User: The target is the ferric uptake regulation protein from Verrucomicrobiota, and the binder is a 75-residue minibinder. These are the two starting sequences.
Target: MIHCLQVMIRNTRQREALMRVIRESSRPLTPPEIYELARVHYPKLGLRTVYRHIRDLLDSREIMGIDYPGQPVRYEVVDHRGSRPHMICRECSKVFDLPVDEPAIVYPELRDFVIEGHEVIYFGRCRACVDRARRESSRPEGDSV
Starting binder: PRRPINMEIDPRGRIILRAPDGTRFRLEAIQPDRNDPEKGLLFLWIIIPGVEILVRFTMSADDARALAEVVARAR

Here is the predicted structure of the unmutated complex.
């Protein structure tokens, strides 16, 4: 009895910590990123435990998955106010929420299917990658002898 | 007065949807929505001169499955 209660309390605290990490992030996070951030506060946290809590949070609809082709799955808090467009950095592969409204798109007419909504996904370079590239191109040319 | 979107296969075997205004959509994927079992997702690249953007369209799971079957037969 006491051991079962102690496990339940530990699992609840771990779940709350993962939820805090995801909620406080400025961007959607992969499971390894969630794990690294959460283990700062819970060093004994295992990666398998992180995946289990993510599944539980998905089942309870507290988080949602960002699943784009060719990209690792990322997770963010379900926001009932609506979602923001995402940008994927081609250089570092991080996914960012853009502080803009979803652009309007006139849906194509399909004979046999109904489109119910859309999301535009931008691909580009994040500020950190752009700044790094500018520092590289702004270096004085040295003698190449 | 809009015309239907045509489905084509390009020389590399990729599925292309062409809108009446000349915009092309290149099929990237058709898959269930991880977040809603009643929905499906269609991922298309929007292709116009100088611009390629990935767009995720939402439809019913039944429509997504039916479209996936059409795409499979077209291969």
């Amino acid at each position: 009895m006491i051991h079962c209660l102690q496990v339940m309390i530990r699992n609840t605290r771990q779940r709350e910590a993962l939820m805090r990490v995801i909620r406080e992030s400025s961007r959607p996070l992969t499971p390894p990123e969630i794990y690294e951030l959460a283990r700062v506060h819970y060093p004994k946290l295992g990666l398998r435990t992180v995946y289990r809590h993510i599944r539980d949070l998905l089942d309870s609809r507290e988080i949602m998955g960002i699943d784009y082709p060719g990209q690792p799955v990322r997770y963010e808090v379900v926001d009932h106010r609506g979602s923001r467009p995402h940008m994927i950095c081609r250089e570092c592969s991080k996914v960012f929420d853009l502080p803009v409204d979803e652009p309007a798109i006139v849906y194509p007419e399909l004979r046999d299917f109904v489109i119910e909504g859309h999301e535009v996904i931008y691909f580009g370079r994040c500020r950190a990658c752009v700044d790094r590239a500018r520092r590289e191109s702004s270096r004085p040319e040295g003698d190449s002898v | 007065p809009r015309r239907p979107i045509n489905m084509e296969i390009d020389p590399r075997g990729r599925i292309i949807l062409r809108a009446p205004d000349g915009t092309r959509f290149r099929l990237e994927a058709i898959q269930p929505d991880r977040n809603d079992p009643e929905k499906g997702l269609l991922f298309l690249w929007i292709i116009i001169p100088g611009v390629e953007i990935l767009v995720r369209f939402t439809m019913s799971a039944d429509d997504a499955r039916a479209l996936a079957e059409v795409v499979a037969r077209a291969r």

Reply: Every structure and binding effect discussed here is computed; none has been measured.

User: Take the starting design as the parent, meaning the best design so far. The first mutant carries R34D, in a binder loop, and D63V, on the binder's helix. Does this pair undermine what the parent already does well against the target?

Reply: Yes, the prediction is that it undermines it badly, so the parent stays as it is. In the parent, R34 forms a salt bridge with the target's D67 and rests against V73. D63 touches the target's F113, and its side chain hydrogen-bonds to the backbone of V114. The mutant has no reliable modelled pose, so there are no new contacts to read. A likely reason is charge: D34 would bring a negative group toward the negative D67. Valine also can't replace the hydrogen bond from D63, and the pair doesn't show which loss matters more.

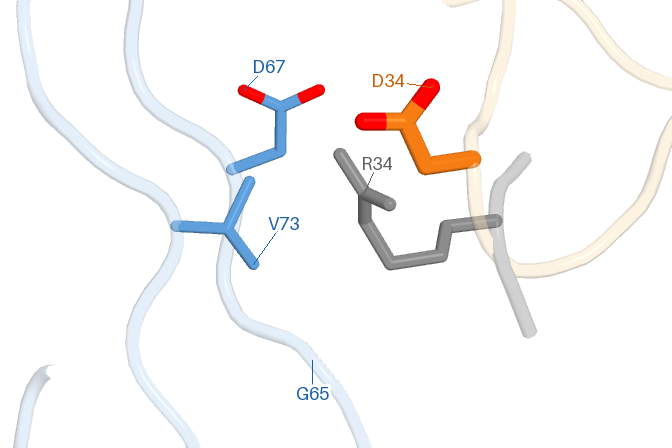
Close-up of R34D, with the old side chain in gray, the new one in orange and the target's G65, D67 and V73 in blue. Only one of the repeated predictions is pictured each time, with dashes for its possible hydrogen bonds; the text counts only contacts that most of the models share.

User: The next mutant has I5A, in a loop near the binder's N-terminus, and V70E, on the helix. Is it a stronger binder than the parent?

Reply: Yes, much stronger by prediction, and it becomes the new parent with both mutations. I5 sat against the target's P108, while A5 has no lasting contact. On the helix, V70 touched nothing steadily, but E70 lies against the target's F113. Nearby contacts move too: the binder's N6 now packs against E109 and hydrogen-bonds to its backbone, L17 reaches L110, and R2 leaves E109. The added contacts may outweigh the one lost at P108, but the two mutations came together, so neither can take the credit alone.

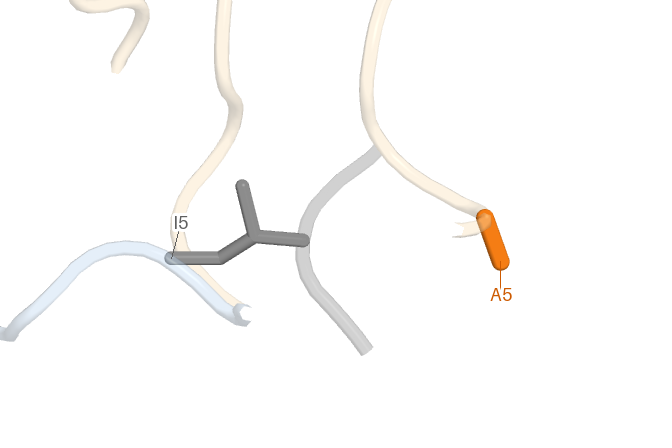
Close-up of I5A, with the old binder laid onto the new pose; no target residue is close enough to be drawn.

User: Now R3E, in the N-terminal loop, with E28Q, on strand 3. Rate the pair: helps, hurts, or neutral?

Reply: Neutral, as predicted, and the parent is kept. R3 offered only a backbone hydrogen bond to the target's R111. E3 gains a salt bridge with R111 and a backbone hydrogen bond to D112, yet its negative charge also sits close to the negative D112. Q28 touches the target's P69 just as E28 did. Elsewhere, N6 lets go of E109 and E70 lets go of F113. The attraction to R111 is probably offset by the repulsion from D112 and by those losses.

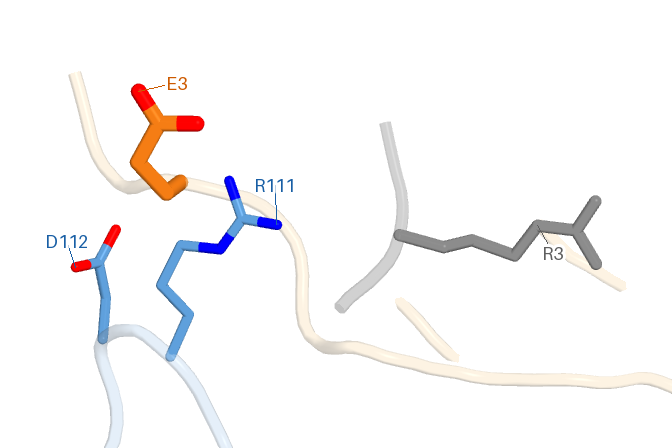
Close-up of R3E, with the old binder laid onto the new pose and the target's R111 and D112 drawn.

User: Next come R18H, on strand 2, and Q31F, on strand 3. Would swapping the parent for this mutant improve our hit against the target?

Reply: No, it's predicted to be a large setback, and the parent doesn't change. R18 pairs backbone to backbone with the target's E109, and H18 loses that pairing. Q31 uses its side chain to hydrogen-bond to the backbone of D67, while F31 finds no steady contact at all. L44 also leaves P108, although E52 picks up a salt bridge with R90. One plausible factor is that phenylalanine's side chain can't form the hydrogen bond that Q31 made, but R18H may be just as much to blame.

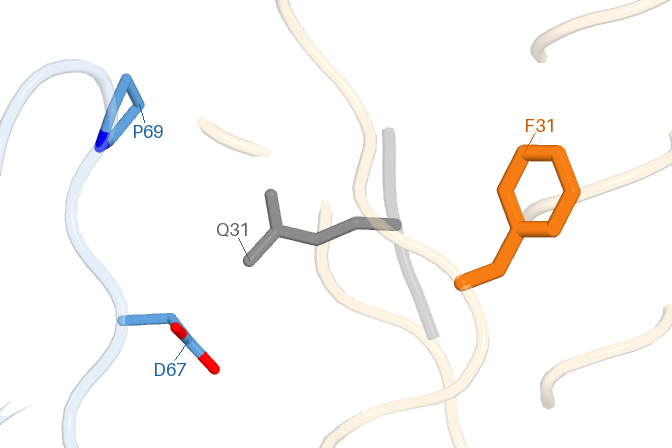
Close-up of Q31F, with the target's D67 and P69 drawn.

User: What about L17M, on strand 2, together with A29V, on strand 3? Does that mutant undermine what the parent already does well?

Reply: Yes, severely, according to the prediction, so neither mutation is carried forward. L17 loses its contact with the target's L110 when it becomes methionine, and A29 loses P69 when it becomes valine. N6 and R18 also give up their contacts with E109. Some new ones form, with W45 on P69, E52 on F123 and L54 on Y68, but they don't make up for it. Both replacements are still hydrophobic, so the contacts show what was lost without explaining why.

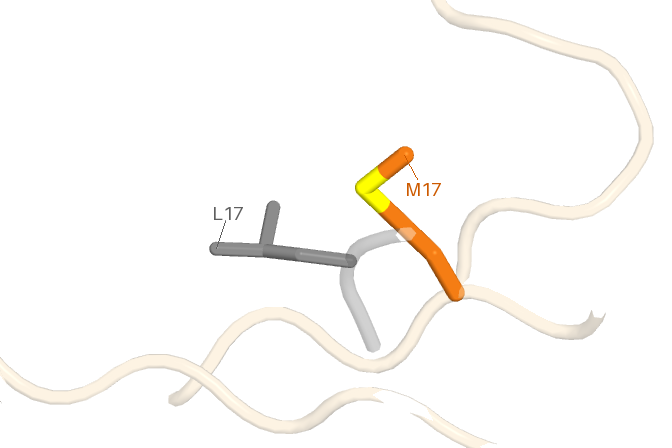
Close-up of L17M, with the old binder laid onto the new pose; no target residue is close enough to be drawn.

User: Two larger aromatics next: F25W, on strand 3, and L54F, on strand 5. Is this mutant a stronger binder than the parent?

Reply: No, it's expected to be weaker, and the parent stands. The mutated positions themselves look well occupied. W25 keeps the target's P108 and adds I105, while F54 keeps I121 and F123, adds P69 and holds its backbone pairing with I121. The visible cost is elsewhere, where Q31 loses its hydrogen bond to the backbone of D67. Fitting in the extra bulk may have disturbed that neighbor, though this is only an inference.

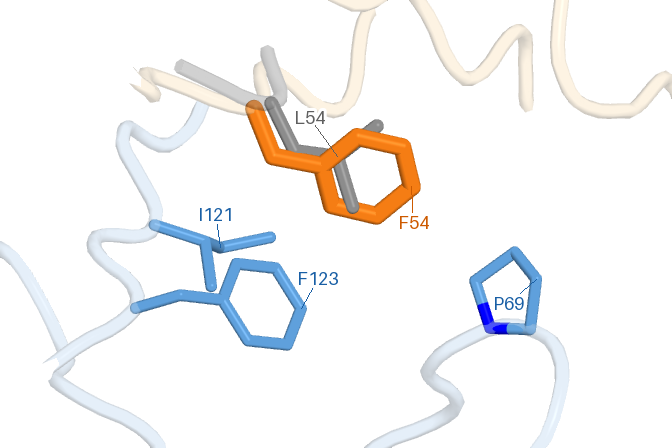
Close-up of L54F, with the target's P69, I121 and F123 drawn.

User: Now P1Q, at the very start of the chain, and Q31R, on strand 3. Helps, hurts, or neutral?

Reply: Helps, by prediction, and this mutant becomes the parent. Position 1 has no steady contact before or after. Position 31 changes a good deal: Q31 hydrogen-bonded to the backbone of the target's D67, whereas R31 forms a salt bridge with D67 and also lies against P69. A29 loses its own contact with P69. The likeliest reason for the gain is charge, a positive side chain meeting a negative one, although P1Q came along with it.

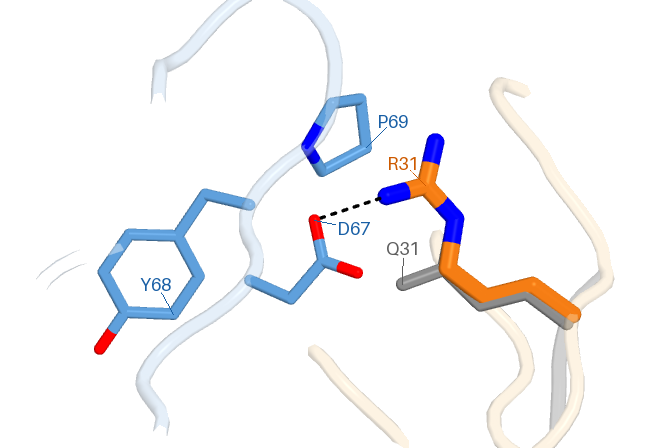
Close-up of Q31R, with the target's D67, Y68 and P69 drawn.

User: The next mutant takes position 31 back with R31Q and adds V55I, on strand 5. Would swapping the parent for it improve our hit?

Reply: No, the prediction is a setback, and R31 and V55 both stay. Q31 keeps only marginal contact with the target's D67 and P69. V55 touched I105 and H118, and the longer I55 keeps only I105. Further off, L17 loses L110, F57 loses I105 and E70 loses F113. Losing the charge opposite D67 is a reasonable explanation and agrees with the previous result, but V55I may contribute.

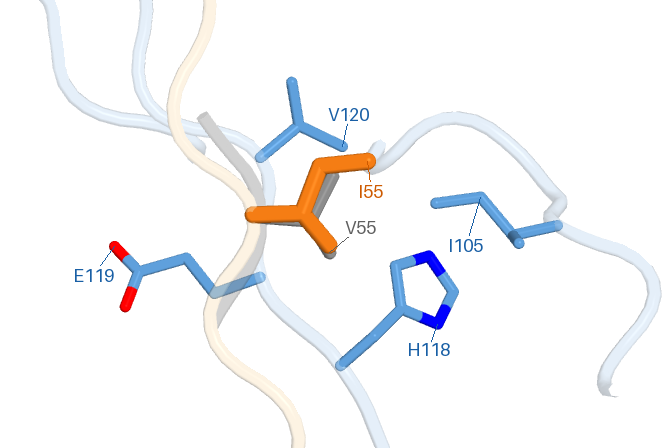
Close-up of V55I, with the target's I105, H118, E119 and V120 drawn.

User: Consider I46P, on strand 4, with I53V, in the loop just before strand 5. Does this pair undermine the parent's strengths?

Reply: No, it's predicted to build on them, and the mutant becomes the new parent. I53 had only a faint contact with the target's V120, while the slightly smaller V53 settles against both V120 and Y122. Position 46 doesn't touch the target steadily as either isoleucine or proline. The better hydrophobic contact at 53 is the only visible reason at the mutated positions, and the contacts can't say what I46P adds.

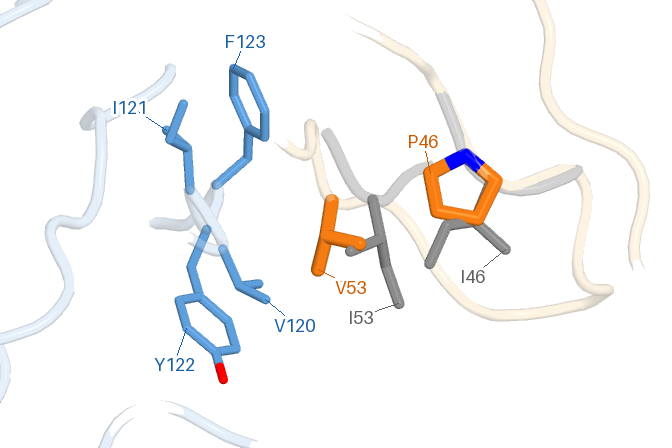
Close-up of I53V and I46P, with the target's V120, I121, Y122 and F123 drawn.

User: Back to the N-terminal loop, with R3W and A5G. Is that mutant a stronger binder than the parent?

Reply: No, the two are predicted to be equivalent, so the parent remains. R3 only grazed the target's R111 and D112, and W3 has no steady contact. Position 5 has none as alanine or as glycine. With so little contact at stake, a flat result is unsurprising.

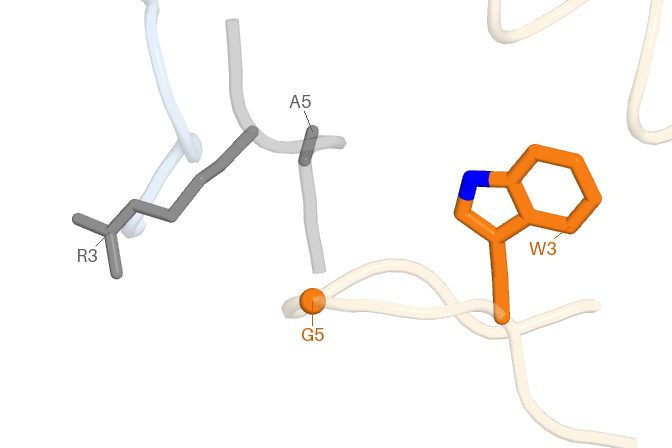
Close-up of R3W and A5G, with the old binder laid onto the new pose; no target residue is close enough to be drawn.

User: How would you rate L54H, on strand 5, with L67Y, on the helix: helps, hurts, or neutral?

Reply: Hurts, and by a wide margin in the prediction; the parent is unchanged. H54 keeps the target's I121 and F123 and the backbone pairing with I121, but trades P69 for Y68. Y67 still meets F113 and adds L110. Meanwhile, R18 loses its backbone pairing with E109 and E28 loses P69. Histidine is more polar than leucine, so it probably suits this greasy patch less well, but L67Y could share the blame.

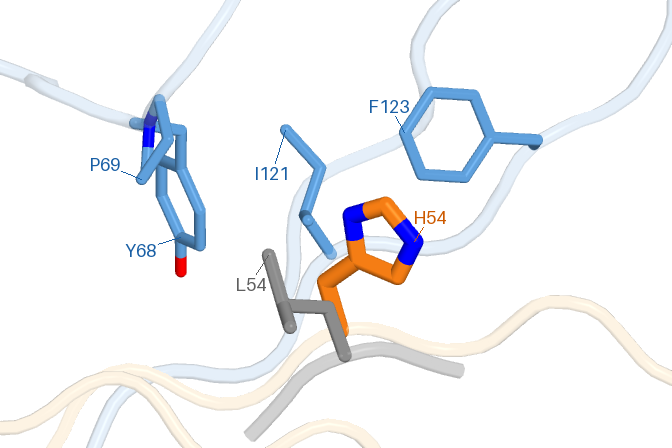
Close-up of L54H, with the target's Y68, P69, I121 and F123 drawn.

User: Next, N6R, in the N-terminal loop, and F43W, on strand 4. Would this mutant be an improvement on the parent?

Reply: No, it's modelled as a setback, and both mutations are dropped. N6 has no steady contact in the current parent, and R6 puts a positive charge near the target's positive R111. W43 touches the same Y68, P69 and I121 as F43 did, but its neighbor L54 loses I121. Repulsion at R111 is a plausible cause, and the pair can't rule out a cost from the bulkier tryptophan.

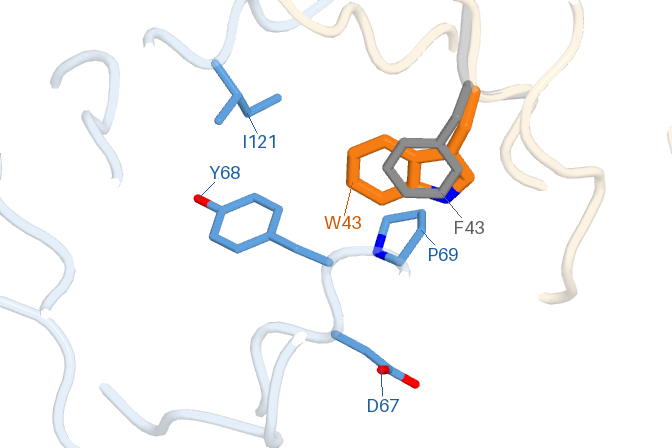
Close-up of F43W, with the target's D67, Y68, P69 and I121 drawn.

User: Now L17S, on strand 2, and A66V, on the helix. Does the pair undermine what the parent does well?

Reply: No, it's predicted to keep pace, without earning a place in the parent. L17 packs against the target's L110, while the small, polar S17 only grazes P108 and L110. V66 stays on F113, as A66 did. Either the L110 contact is worth little, or valine's extra bulk at 66 makes up for it; the pair doesn't separate these.

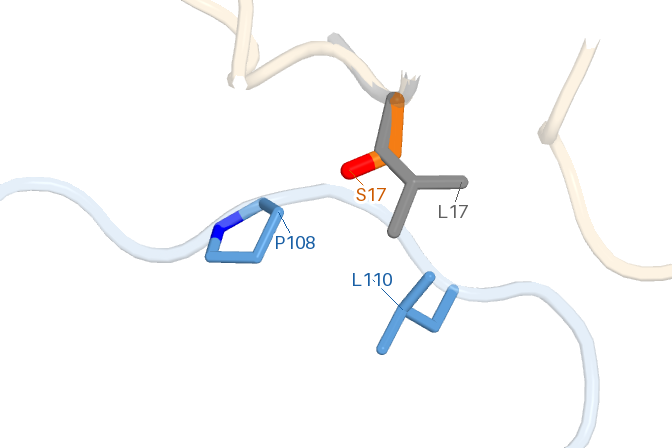
Close-up of L17S, with the target's P108 and L110 drawn.

User: Position 17 again, this time L17F, with K39N on strand 4. Is this mutant the stronger binder?

Reply: No, the prediction calls it equivalent, and the parent is retained. F17 holds the target's L110 as leucine did. K39 had a salt bridge with E116, which the uncharged N39 can't form, leaving only slight contact. R3 gains a contact with R111. The salt bridge therefore seems either modest in value or offset by the other changes.

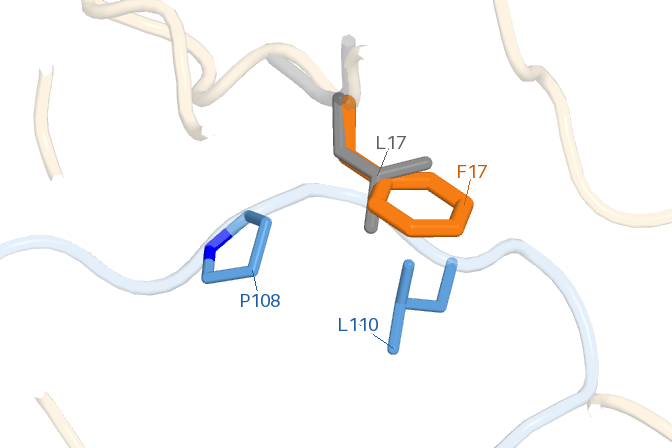
Close-up of L17F, with the target's P108 and L110 drawn.

User: Two strand 5 mutations together: L54F and F57L. Helps, hurts, or neutral?

Reply: Hurts, heavily, by prediction, so L54 and F57 stay. F54 touches the same P69, I121 and F123 on the target as leucine did and keeps the backbone pairing. F57 covers I105, Y107, P108, I115 and H118, while L57 loses I105 and P108. Leucine is smaller and lacks the aromatic ring, which probably explains the reduced coverage. L54F also sat in an earlier mutant that was predicted weaker, so it isn't cleared.

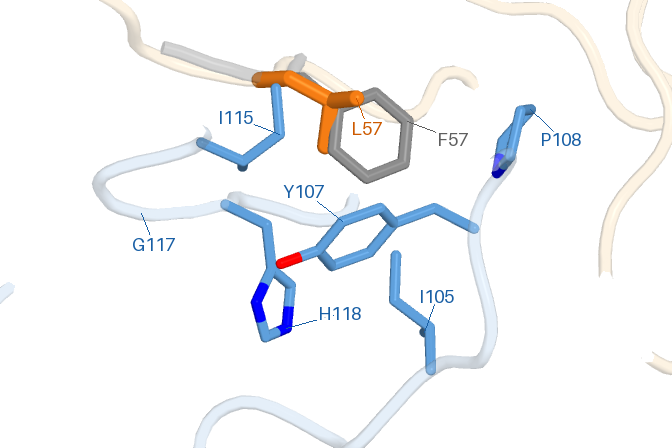
Close-up of F57L, with the target's I105, Y107, P108, I115, G117 and H118 drawn.

User: What about F43M, on strand 4, with L67V, on the helix? Would swapping the parent for this mutant help?

Reply: No, a large setback is expected, and the parent holds. F43 spans the target's Y68, P69 and I121, whereas M43 keeps only P69. V67 still touches F113. Around them, R31 loses P69, L54 loses I121 and R56 loses its packing on E119. Replacing a broad aromatic ring with a flexible chain is a likely reason, with L67V as a possible partner in the loss.

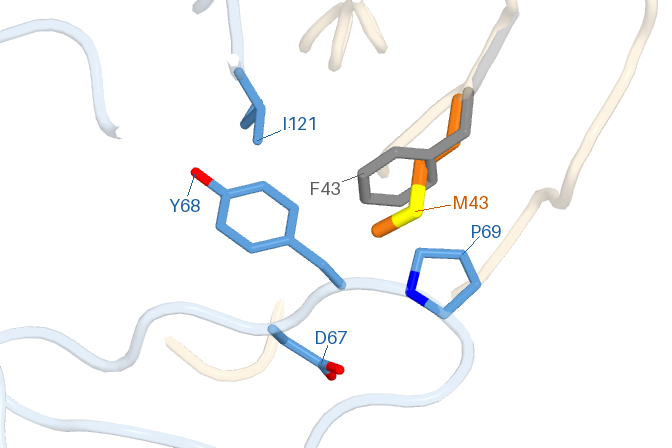
Close-up of F43M, in the mutant with L67V, with the target's D67, Y68, P69 and I121 drawn.

User: And F43M with a different partner, D21E, in a loop? Does that undermine the parent?

Reply: Yes, it's predicted to, though less severely than the pair with L67V, and the parent is kept. E21 rests on the target's V106 just as D21 did. M43 again keeps only P69, and R31 and R56 again lose their packing on P69 and E119. Since F43M is common to both weaker mutants, it's the likelier culprit, and the deeper fall with L67V hints that valine at 67 costs something too.

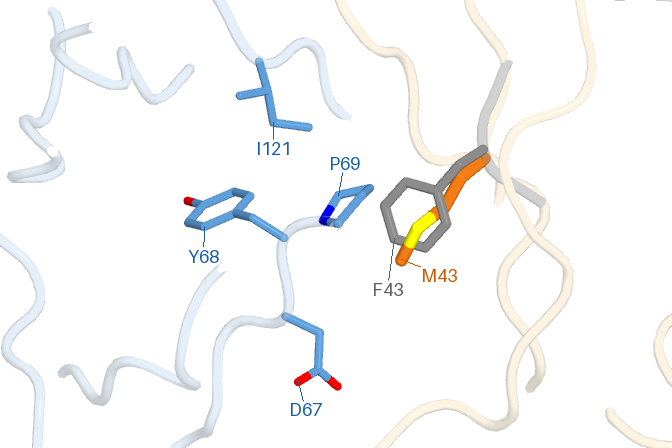
Close-up of F43M, in the mutant with D21E, with the target's D67, Y68, P69 and I121 drawn.

User: Which design is best overall, and how does it differ from the start?

Reply: It's the parent set by I46P and I53V. It carries P1Q, I5A, Q31R, I46P, I53V and V70E, and is predicted to bind far better than the starting design.
Best design: QRRPANMEIDPRGRIILRAPDGTRFRLEAIRPDRNDPEKGLLFLWPIIPGVEVLVRFTMSADDARALAEEVARAR

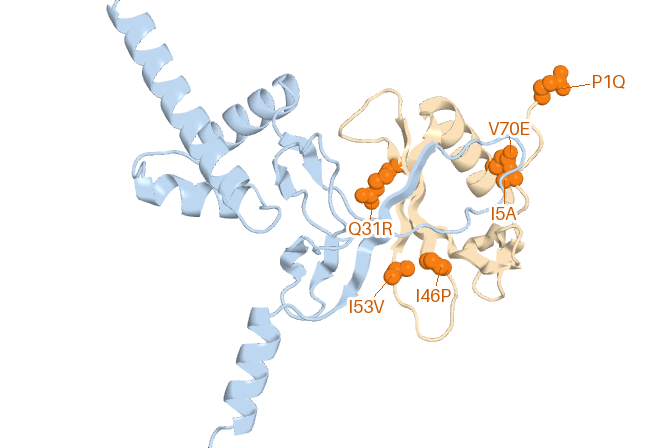
The whole final complex, with the target in pale blue, the binder in pale orange and the side chains that differ from the start as orange spheres.

User: So what does this target want from a binder?

Reply: The predictions favor a greasy, well-fitted center with matched charges around it. On the binder, F43 covers the target's Y68, P69 and I121, and F57 covers the patch from I105 to H118. Keep both as phenylalanine: every mutant that changed either was predicted weaker. Leucine is favored at 54, since phenylalanine and histidine appeared only in weaker mutants, and valine at 53 suits V120 and Y122.

Near the target's D67, the binder wants positive charge. R31 fits all three results at its position, and R34 makes a second salt bridge there. Avoid an acid at 34, and avoid adding a positive charge at 6, close to R111. These mutations were all tested in pairs, so each lesson is a leaning.

On the helix, D63, A66, L67 and E70 gather around F113. Leucine looks best at 67, while valine at 66 seems tolerable. The loop positions 3 and 5 accept changes with little predicted effect. Position 17 is less clear: serine and phenylalanine held level, but methionine fell far behind alongside A29V. More contacts alone aren't a reliable guide, as the larger aromatics at 25 and 54 show.